Side-chain swaps in a minibinder against a Lactuca S-protein homolog

The target was an S-protein homolog from Lactuca, with this sequence: MHIIDSEIQNLIVHVLSKDNDLGNYTMTINDEFHWDFRRNFGETTEFSGHFYWMTSDNQIYQEVEFSVFNNHIADECGNKLLKTNKCFWLVKSDGFYFAKGSPSDLMFKYTWPH

The starting design was a minibinder of 64 residues: VITYVLTAREKAALRRVKRELGDDDRAFRAYARAEVERKYPGLEHEPPGEAFYQAILRYLRALR

Predicted structure:
């Protein structure tokens, strides 16, 4: 699973599940955050993503939370063990886009709350 | 490049570690590796684990 900062100058991403907290990460334009669950296949769970669009003085401009990985998304991306399609979330100023295989053919999914 | 954001608790723990280890960079790398293996089992060499490792090292090396 891949998260790409396409347009947000100062983005903080927090990826977590019930059992795993991957921590908070700062990202800028063209940065990529990715992780792979093949070693945790029998323990696969839903991951939520918290996205913070930050101002230049590190104040929260906007924030949103949604599921970045669940059973539906896993079926679309294929099992990493089978080496099928990679899946991508692209973070843009107008919202969040999903893609399979490569970061092209984007599908708009969510908007920033404004 | 992504950067792990150390918490206040993590920073406090690293200040204690620096007092114990001094300026021993080999000991810093060993400590950071152990912390990555503890926090990110199975993800040690993925971007989350690697960013955490580098954040620990950077903080320990910057403490004087």
């Amino acid at each position: 699973m891949h998260i790409i900062d396409s347009e947000i100058q100062n983005l903080i991403v927090h990826v977590l599940s019930k059992d795993n907290d991957l921590g908070n990460y700062t990202m800028t334009i063209n940065d990529e955050f990715h992780w792979d669950f093949r070693r945790n296949f029998g323990e696969t769970t839903e991951f939520s993503g918290h996205f913070y669009w930050m101002t230049s003085d590190n104040q929260i401009y906007q924030e949103v939370e949604f599921s970045v990985f669940n059973n539906h998304i896993a079926d679309e991306c294929g099992n990493k063990l089978l080496k099928t399609n990679k899946c991508f979330w692209l973070v843009k100023s107008d919202g969040f886009y999903f893609a399979k295989g490569s970061p092209s053919d984007l599908m708009f999914k969510y908007t920033w709350p404004h | 490049v992504i950067t792990y954001v150390l918490t206040a608790r993590e920073k406090a723990a690293l200040r204690r570690v620096k007092r114990e280890l001094g300026d021993d960079d080999r000991a810093f790398r060993a400590y950071a590796r152990a912390e990555v293996e503890r926090k990110y089992p199975g993800l040690e060499h993925e971007p989350p684990g690697e960013a955490f490792y580098q954040a620990i090292l950077r903080y320990l090396r910057a403490l004087r």

The site lay along the target strands carrying Tyr25 to Met27 and Asp31 to Trp35, and the loops beside them. The binder laid its N-terminal loop along the first strand, backbone to backbone, and brought its second and third helices against the nearby side chains. All the structures and changes in binding described here were predictions of a computational model, not experimental observations.

Each step made one or two swaps in the best design so far, which we will call the template.

We began with Y4M+P48I. The binder's Tyr4, in the N-terminal loop, rested against target Tyr25, while its Pro48, in the third helix, sat on target Phe33 and Trp35. The pair was predicted to be severely damaging, and the binder could no longer be placed reliably. Both swaps replaced a ring with an open chain, which may have fitted this aromatic surface poorly, but their effects could not be separated.

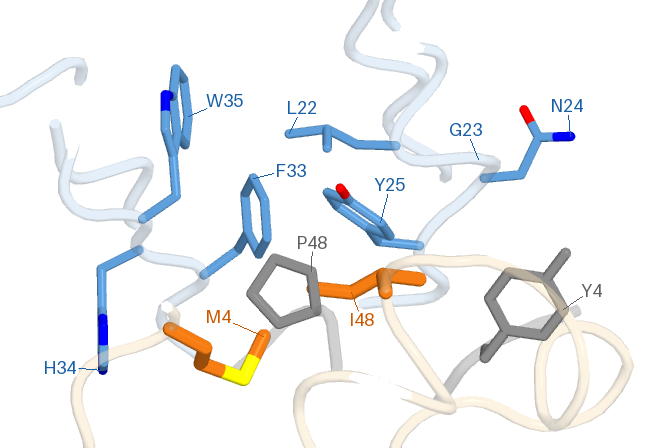
Y4M+P48I near target Tyr25, Phe33 and Trp35, with old side chains in gray, new ones in orange and target residues in blue. Dashes in these pictures mark polar contacts in a single prediction; the discussion ignores those that don't recur across predictions.

The second step, K39A, shortened a lysine in the binder's second helix that only grazed target Asp21. This was predicted to be highly damaging, with no dependable binding arrangement. Lost attraction between the lysine and the aspartate may have contributed, though so slight a contact hardly explained so large an effect.

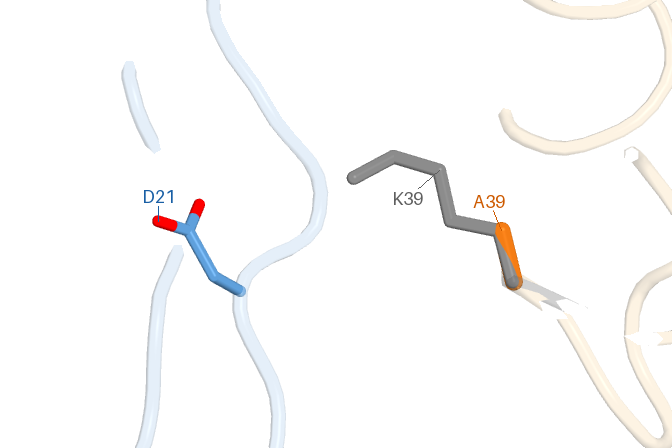
K39A, overlaid on the template's pose, beside target Asp21.

Next came I2N+A13E. The binder's Ile2 nestled among target Tyr25, Met27 and Phe33, whereas its Ala13, in the first helix, had no lasting contact with the target. Together the swaps were predicted to be very damaging, and the structure of the complex became uncertain. A polar amide would plausibly be uncomfortable in that greasy patch, although the new glutamate could also have played a part.

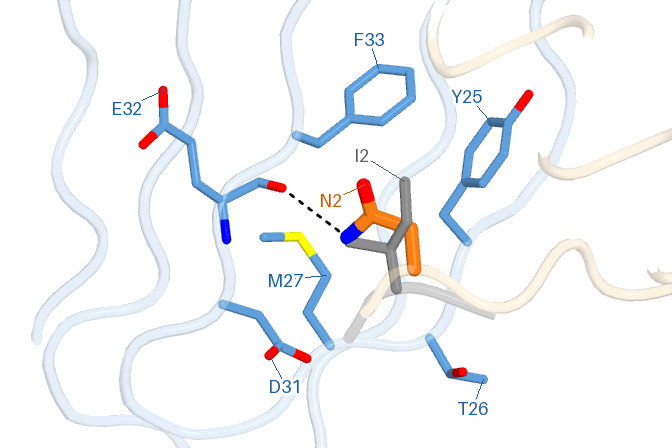
I2N among target Tyr25, Met27 and Phe33.

In step four the swap was V5P. The binder's Val5 made a backbone-to-backbone hydrogen bond with target Asn24 and leaned on both that residue and Tyr25. Proline here was predicted to be severely damaging, leaving no trustworthy placement. It lacks an amide hydrogen and restricts the backbone, so it probably disturbed the pairing between the chains.

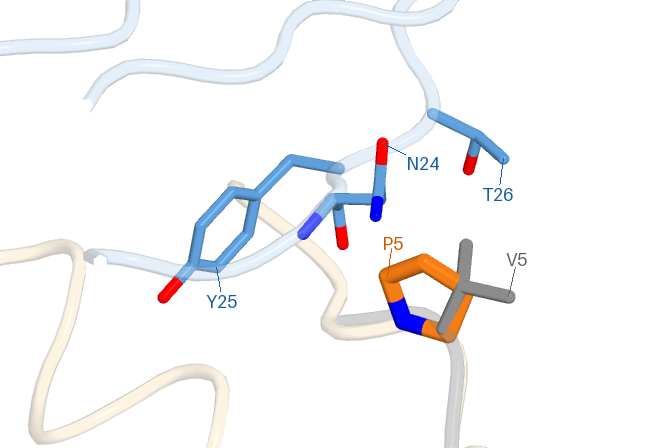
V5P, superimposed on the template's pose, alongside target Asn24, Tyr25 and Thr26.

E46R then reversed the charge of a binder loop glutamate that lay close to the similarly charged target Asp36. The reversal was predicted to be strongly damaging. On paper it replaced a repulsion with an attraction, but no convincing complex emerged, and the contacts offered no explanation.

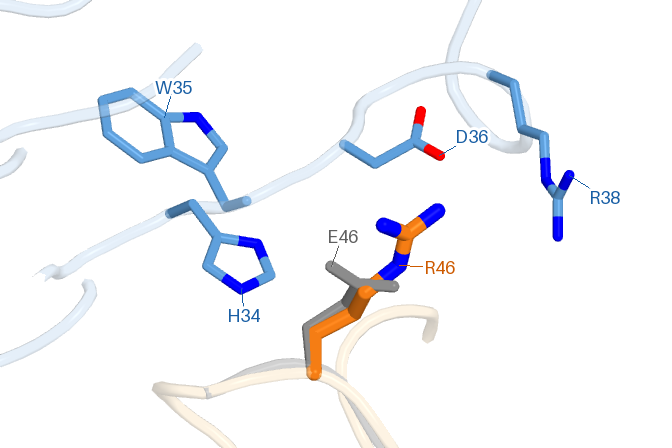
E46R, set onto the template's pose, near target His34, Asp36 and Arg38.

The sixth step, G42E, added an acidic side chain to a binder loop glycine that had no regular partner on the target. It was predicted to be damaging, though less so than the preceding swaps, and the binder's position was again unresolved. Glycine allows backbone angles that other residues resist, and the loop may have needed that freedom.

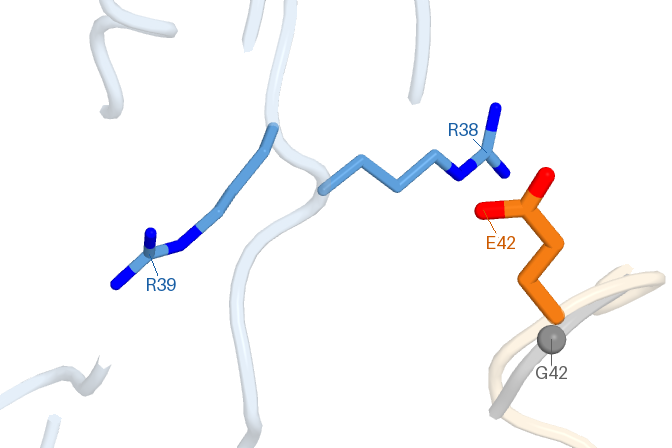
G42E with target Arg38 and Arg39.

With I2N+T3V we returned to the binder's N-terminal loop, where Ile2 occupied its hydrophobic patch and Thr3 paired its backbone with that of target Thr26. The combination was predicted to be very damaging and gave no reliable interface. Valine can make the same backbone bonds as threonine, so suspicion fell on the asparagine, although I2N was never tried alone.

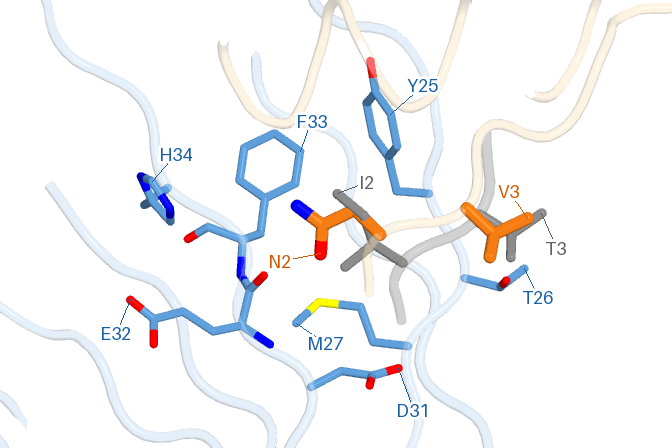
I2N+T3V, overlaid on the template's pose, against target Tyr25, Thr26, Met27 and Phe33.

Step eight, Y40F, removed a hydroxyl group from the binder's second helix. Tyr40 had lain against target Leu22 and formed hydrogen bonds to that residue's backbone and to target Tyr25. The swap was predicted to be highly advantageous, and this variant became the template. Phe40 kept the contact with the leucine and gave up the hydrogen bonds. A buried hydroxyl must shed its water, and perhaps those bonds had not repaid that cost.

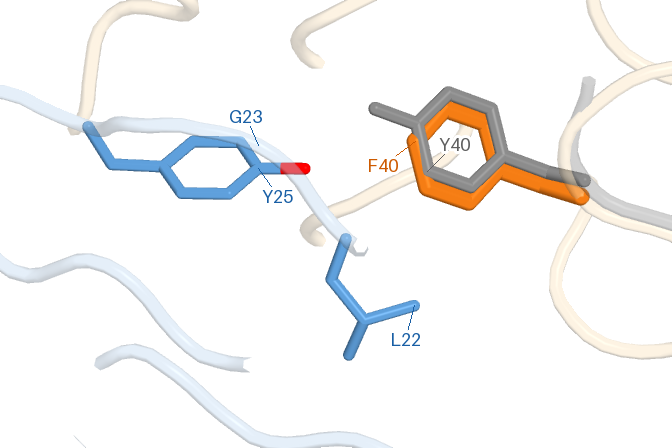
Y40F beside target Leu22, Gly23 and Tyr25.

On that template, Y4M+F40L exchanged two binder rings for nonaromatic side chains: Tyr4, which touched target Tyr25, and Phe40, which touched target Leu22. The result was predicted to be severely damaging, and no clear binding geometry remained. Both replacements were hydrophobic, suggesting that shape mattered at one or both positions.

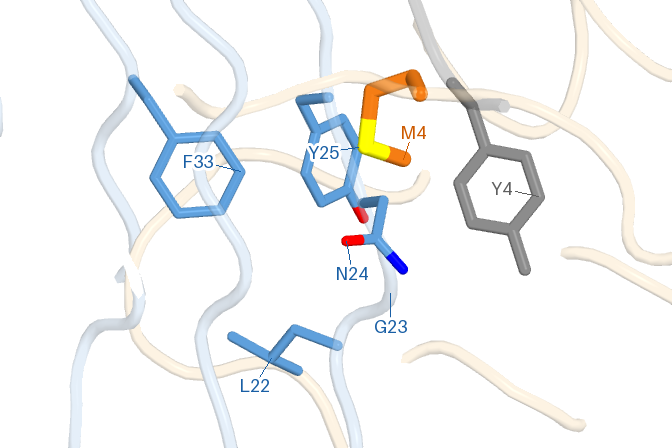
Y4M, placed on the template's pose, near target Gly23, Asn24 and Tyr25.

The tenth step was T3E+A51S. The binder's Thr3 held target Thr26 through the backbone, and its Ala51, in the third helix, pressed on target Tyr25. This pair was predicted to be advantageous, and both swaps were carried forward. Glu3 preserved the backbone bond, Ser51 only brushed the tyrosine, and the binder's Pro47 gained a contact with target Phe33. The third helix may have settled a little differently, but neither swap could be credited alone.

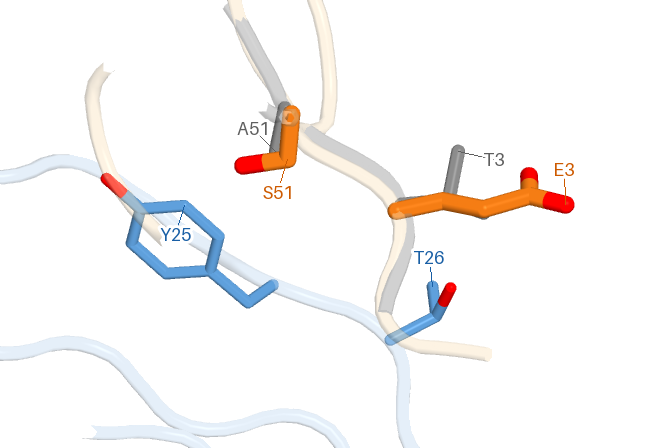
T3E+A51S with target Tyr25 and Thr26.

Then F40M put a flexible thioether in place of the binder ring that lay on target Leu22. It was predicted to be strongly damaging. Met40 still reached the leucine, and there were even new contacts: a salt bridge from binder Lys39 to target Asp21, binder Tyr4 against target Gly23, and binder Leu43 against target Asn20. The repulsion between binder Glu46 and target Asp36 disappeared, as did the contact of binder Pro47 with target Phe33. These changes did not readily account for the outcome, but a rigid ring may have braced the leucine better than a mobile chain could.

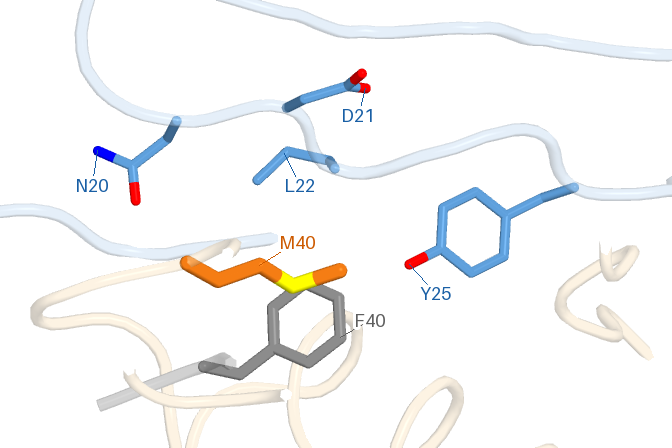
F40M near target Asn20, Asp21, Leu22 and Tyr25.

Step twelve combined I2R+Y4M. In the current template, binder Ile2 touched target Met27, Asp31 and Phe33, and binder Tyr4 remained on target Tyr25. The swaps were predicted to be very damaging, with no credible docked arrangement. Arginine might have reached the aspartate, but it also brought charge to a largely nonpolar patch, and the loss of the tyrosine ring could have mattered just as much.

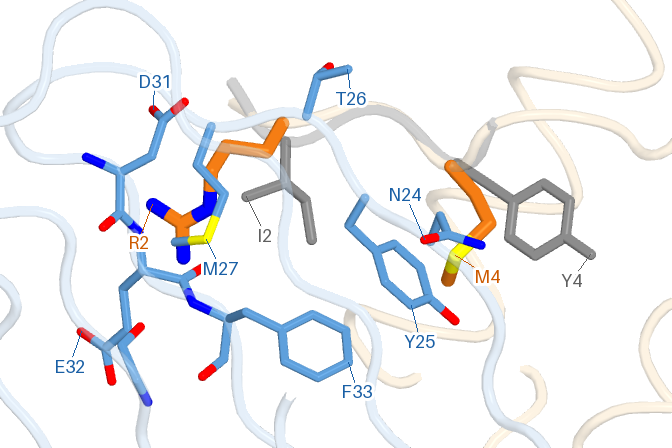
I2R+Y4M, superimposed on the template's pose, with target Tyr25, Met27, Asp31 and Phe33.

E3V+F40R followed, changing the binder glutamate paired with target Thr26 and the binder phenylalanine on target Leu22. This variant was predicted to be severely damaging, and its placement was uncertain. A charged guanidinium group is a poor partner for leucine, which made the arginine a plausible cause, without clearing the valine.

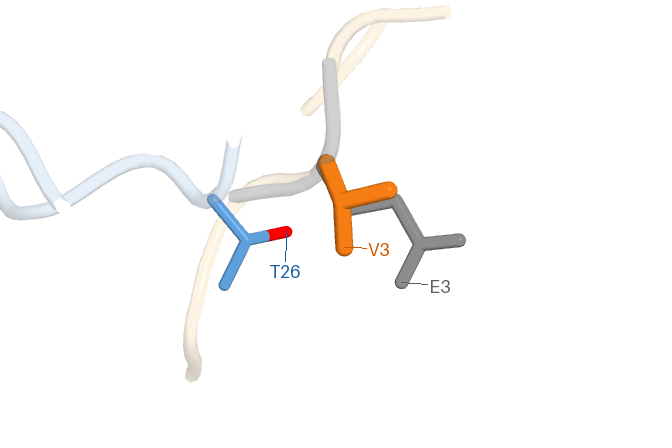
E3V, set onto the template's pose, opposite target Thr26.

In step fourteen, I2H+E3V altered adjacent binder residues, the isoleucine beside target Met27, Asp31 and Phe33 and the glutamate across from target Thr26. The two together were predicted to be highly damaging. There was no dependable complex to inspect, and either the more polar ring or the lost negative charge could have been responsible.

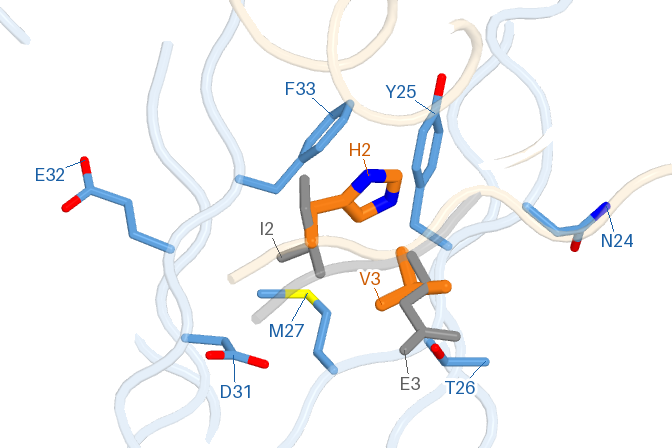
I2H+E3V, overlaid on the template's pose, near target Thr26, Met27, Asp31 and Phe33.

The next step made I2H alone, replacing the same isoleucine while leaving binder Glu3 in place. By itself, the swap was predicted to be highly damaging too. His2 lay against target Tyr25 and Phe33 and hydrogen-bonded to the backbone of target Glu32, but it lacked the contacts with target Met27 and Asp31, and binder Pro47 came away from target Phe33. A new hydrogen bond apparently could not replace the fit of a branched hydrocarbon. Histidine was thus sufficient for a large loss, and the effect of E3V remained unknown.

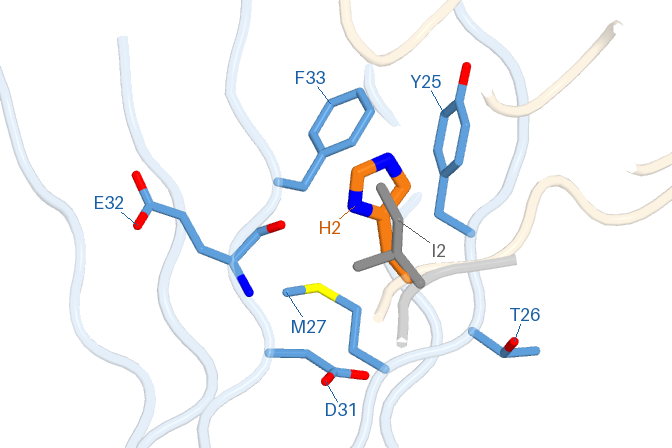
I2H among target Tyr25, Met27, Glu32 and Phe33.

Step sixteen, P41K+P47K, turned two binder prolines into lysines. Pro41, in the loop after the second helix, had no persistent target contact, while Pro47, in the third helix, rested on target Phe33 and His34. The change was predicted to be advantageous, and both lysines entered the template. Lys47 found no stable partner, but the backbones of binder Lys41 and Lys39 now hydrogen-bonded to target Asn20. Binder Glu3 added a hydrogen bond from its backbone to target Thr26, and binder Tyr4 reached target Gly23. In exchange, binder Ile2 left target Phe33, binder Val5 left target Tyr25, and binder Glu46 lost a hydrogen bond to the backbone of target Asp36. Removing one or both prolines may have let the chain settle closer to the target's Asn20 loop.

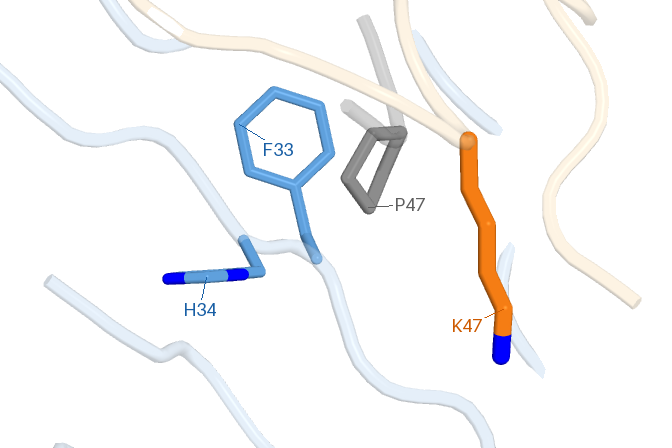
P47K beside target Phe33 and His34.

Y4I+P48L changed binder Tyr4, which lay over target Gly23 and Tyr25, and binder Pro48, which touched target Tyr25 and Phe33 and hydrogen-bonded to that tyrosine through its backbone. These swaps were predicted to be strongly damaging. Ile4 retained only target Tyr25, while Leu48 contacted target Leu22, Tyr25 and Phe33 but lost the hydrogen bond. Elsewhere, binder Ile2 regained target Phe33, binder Leu43 met target Phe37, and binder Val5 no longer leaned on target Asn24. The added hydrophobic contacts seemingly did not make up for the fit of one or both rings.

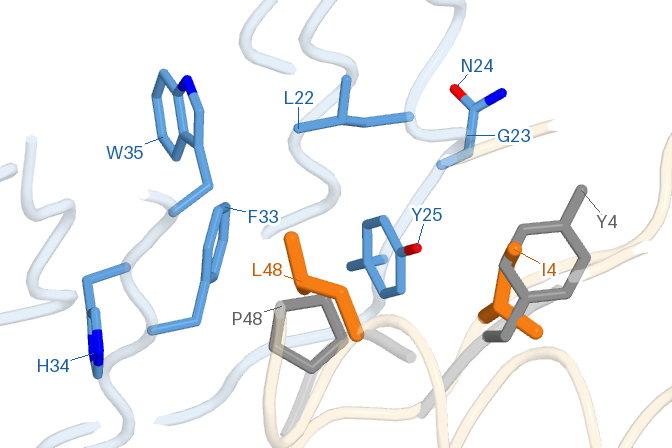
Y4I+P48L with target Leu22, Gly23, Tyr25 and Phe33.

The best design overall was therefore the template from step sixteen, carrying T3E+Y40F+P41K+P47K+A51S, a set predicted to be highly advantageous relative to the start. Its sequence was: VIEYVLTAREKAALRRVKRELGDDDRAFRAYARAEVERKFKGLEHEKPGESFYQAILRYLRALR

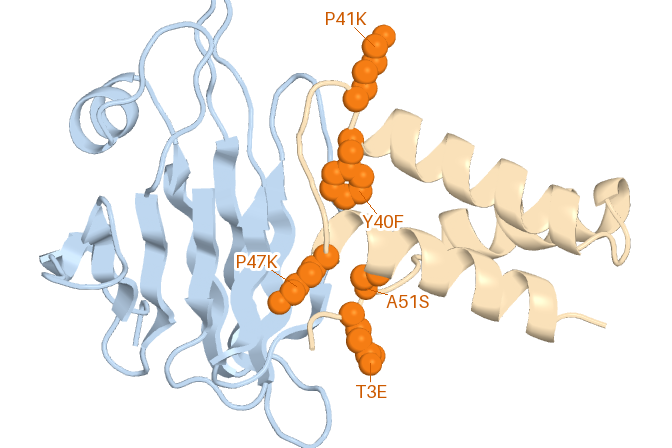
The whole final complex, with the target in pale blue, the binder in pale orange and the side chains that differ from the start as orange spheres.

So what did this target want from a binder? The predictions favored, first, an N-terminal segment free to hydrogen-bond through its backbone, with binder Val1, Glu3 and Val5 meeting target Asp31, Thr26 and Asn24. They favored a branched hydrophobic residue at binder position 2, beside target Tyr25 and Met27, and, most clearly, phenylalanine over tyrosine or methionine at position 40, against target Leu22. They also favored keeping binder Tyr4 and Pro48 around target Tyr25, although those residues were only ever changed alongside others. A small residue at binder position 51 sat against the same tyrosine.

Further along, the best modelled interface used the backbones of binder Lys39 and Lys41 to hold target Asn20, placed binder Leu43 against target Asn20, Leu22 and Trp35, and paired the backbone of binder Glu44 with that of target Asp36. The lysines at binder positions 41 and 47 were supported only as a pair, as were Glu3 and Ser51.

On the binder, the predictions argued against polar or charged residues at position 2, with the firmest evidence for histidine, and against proline at 5, alanine at 39, glutamate at 42 and arginine at 46. Overall, they favored backbone pairing and well-fitted nonpolar side chains, and an extra hydrogen bond or salt bridge was no guarantee of better predicted binding.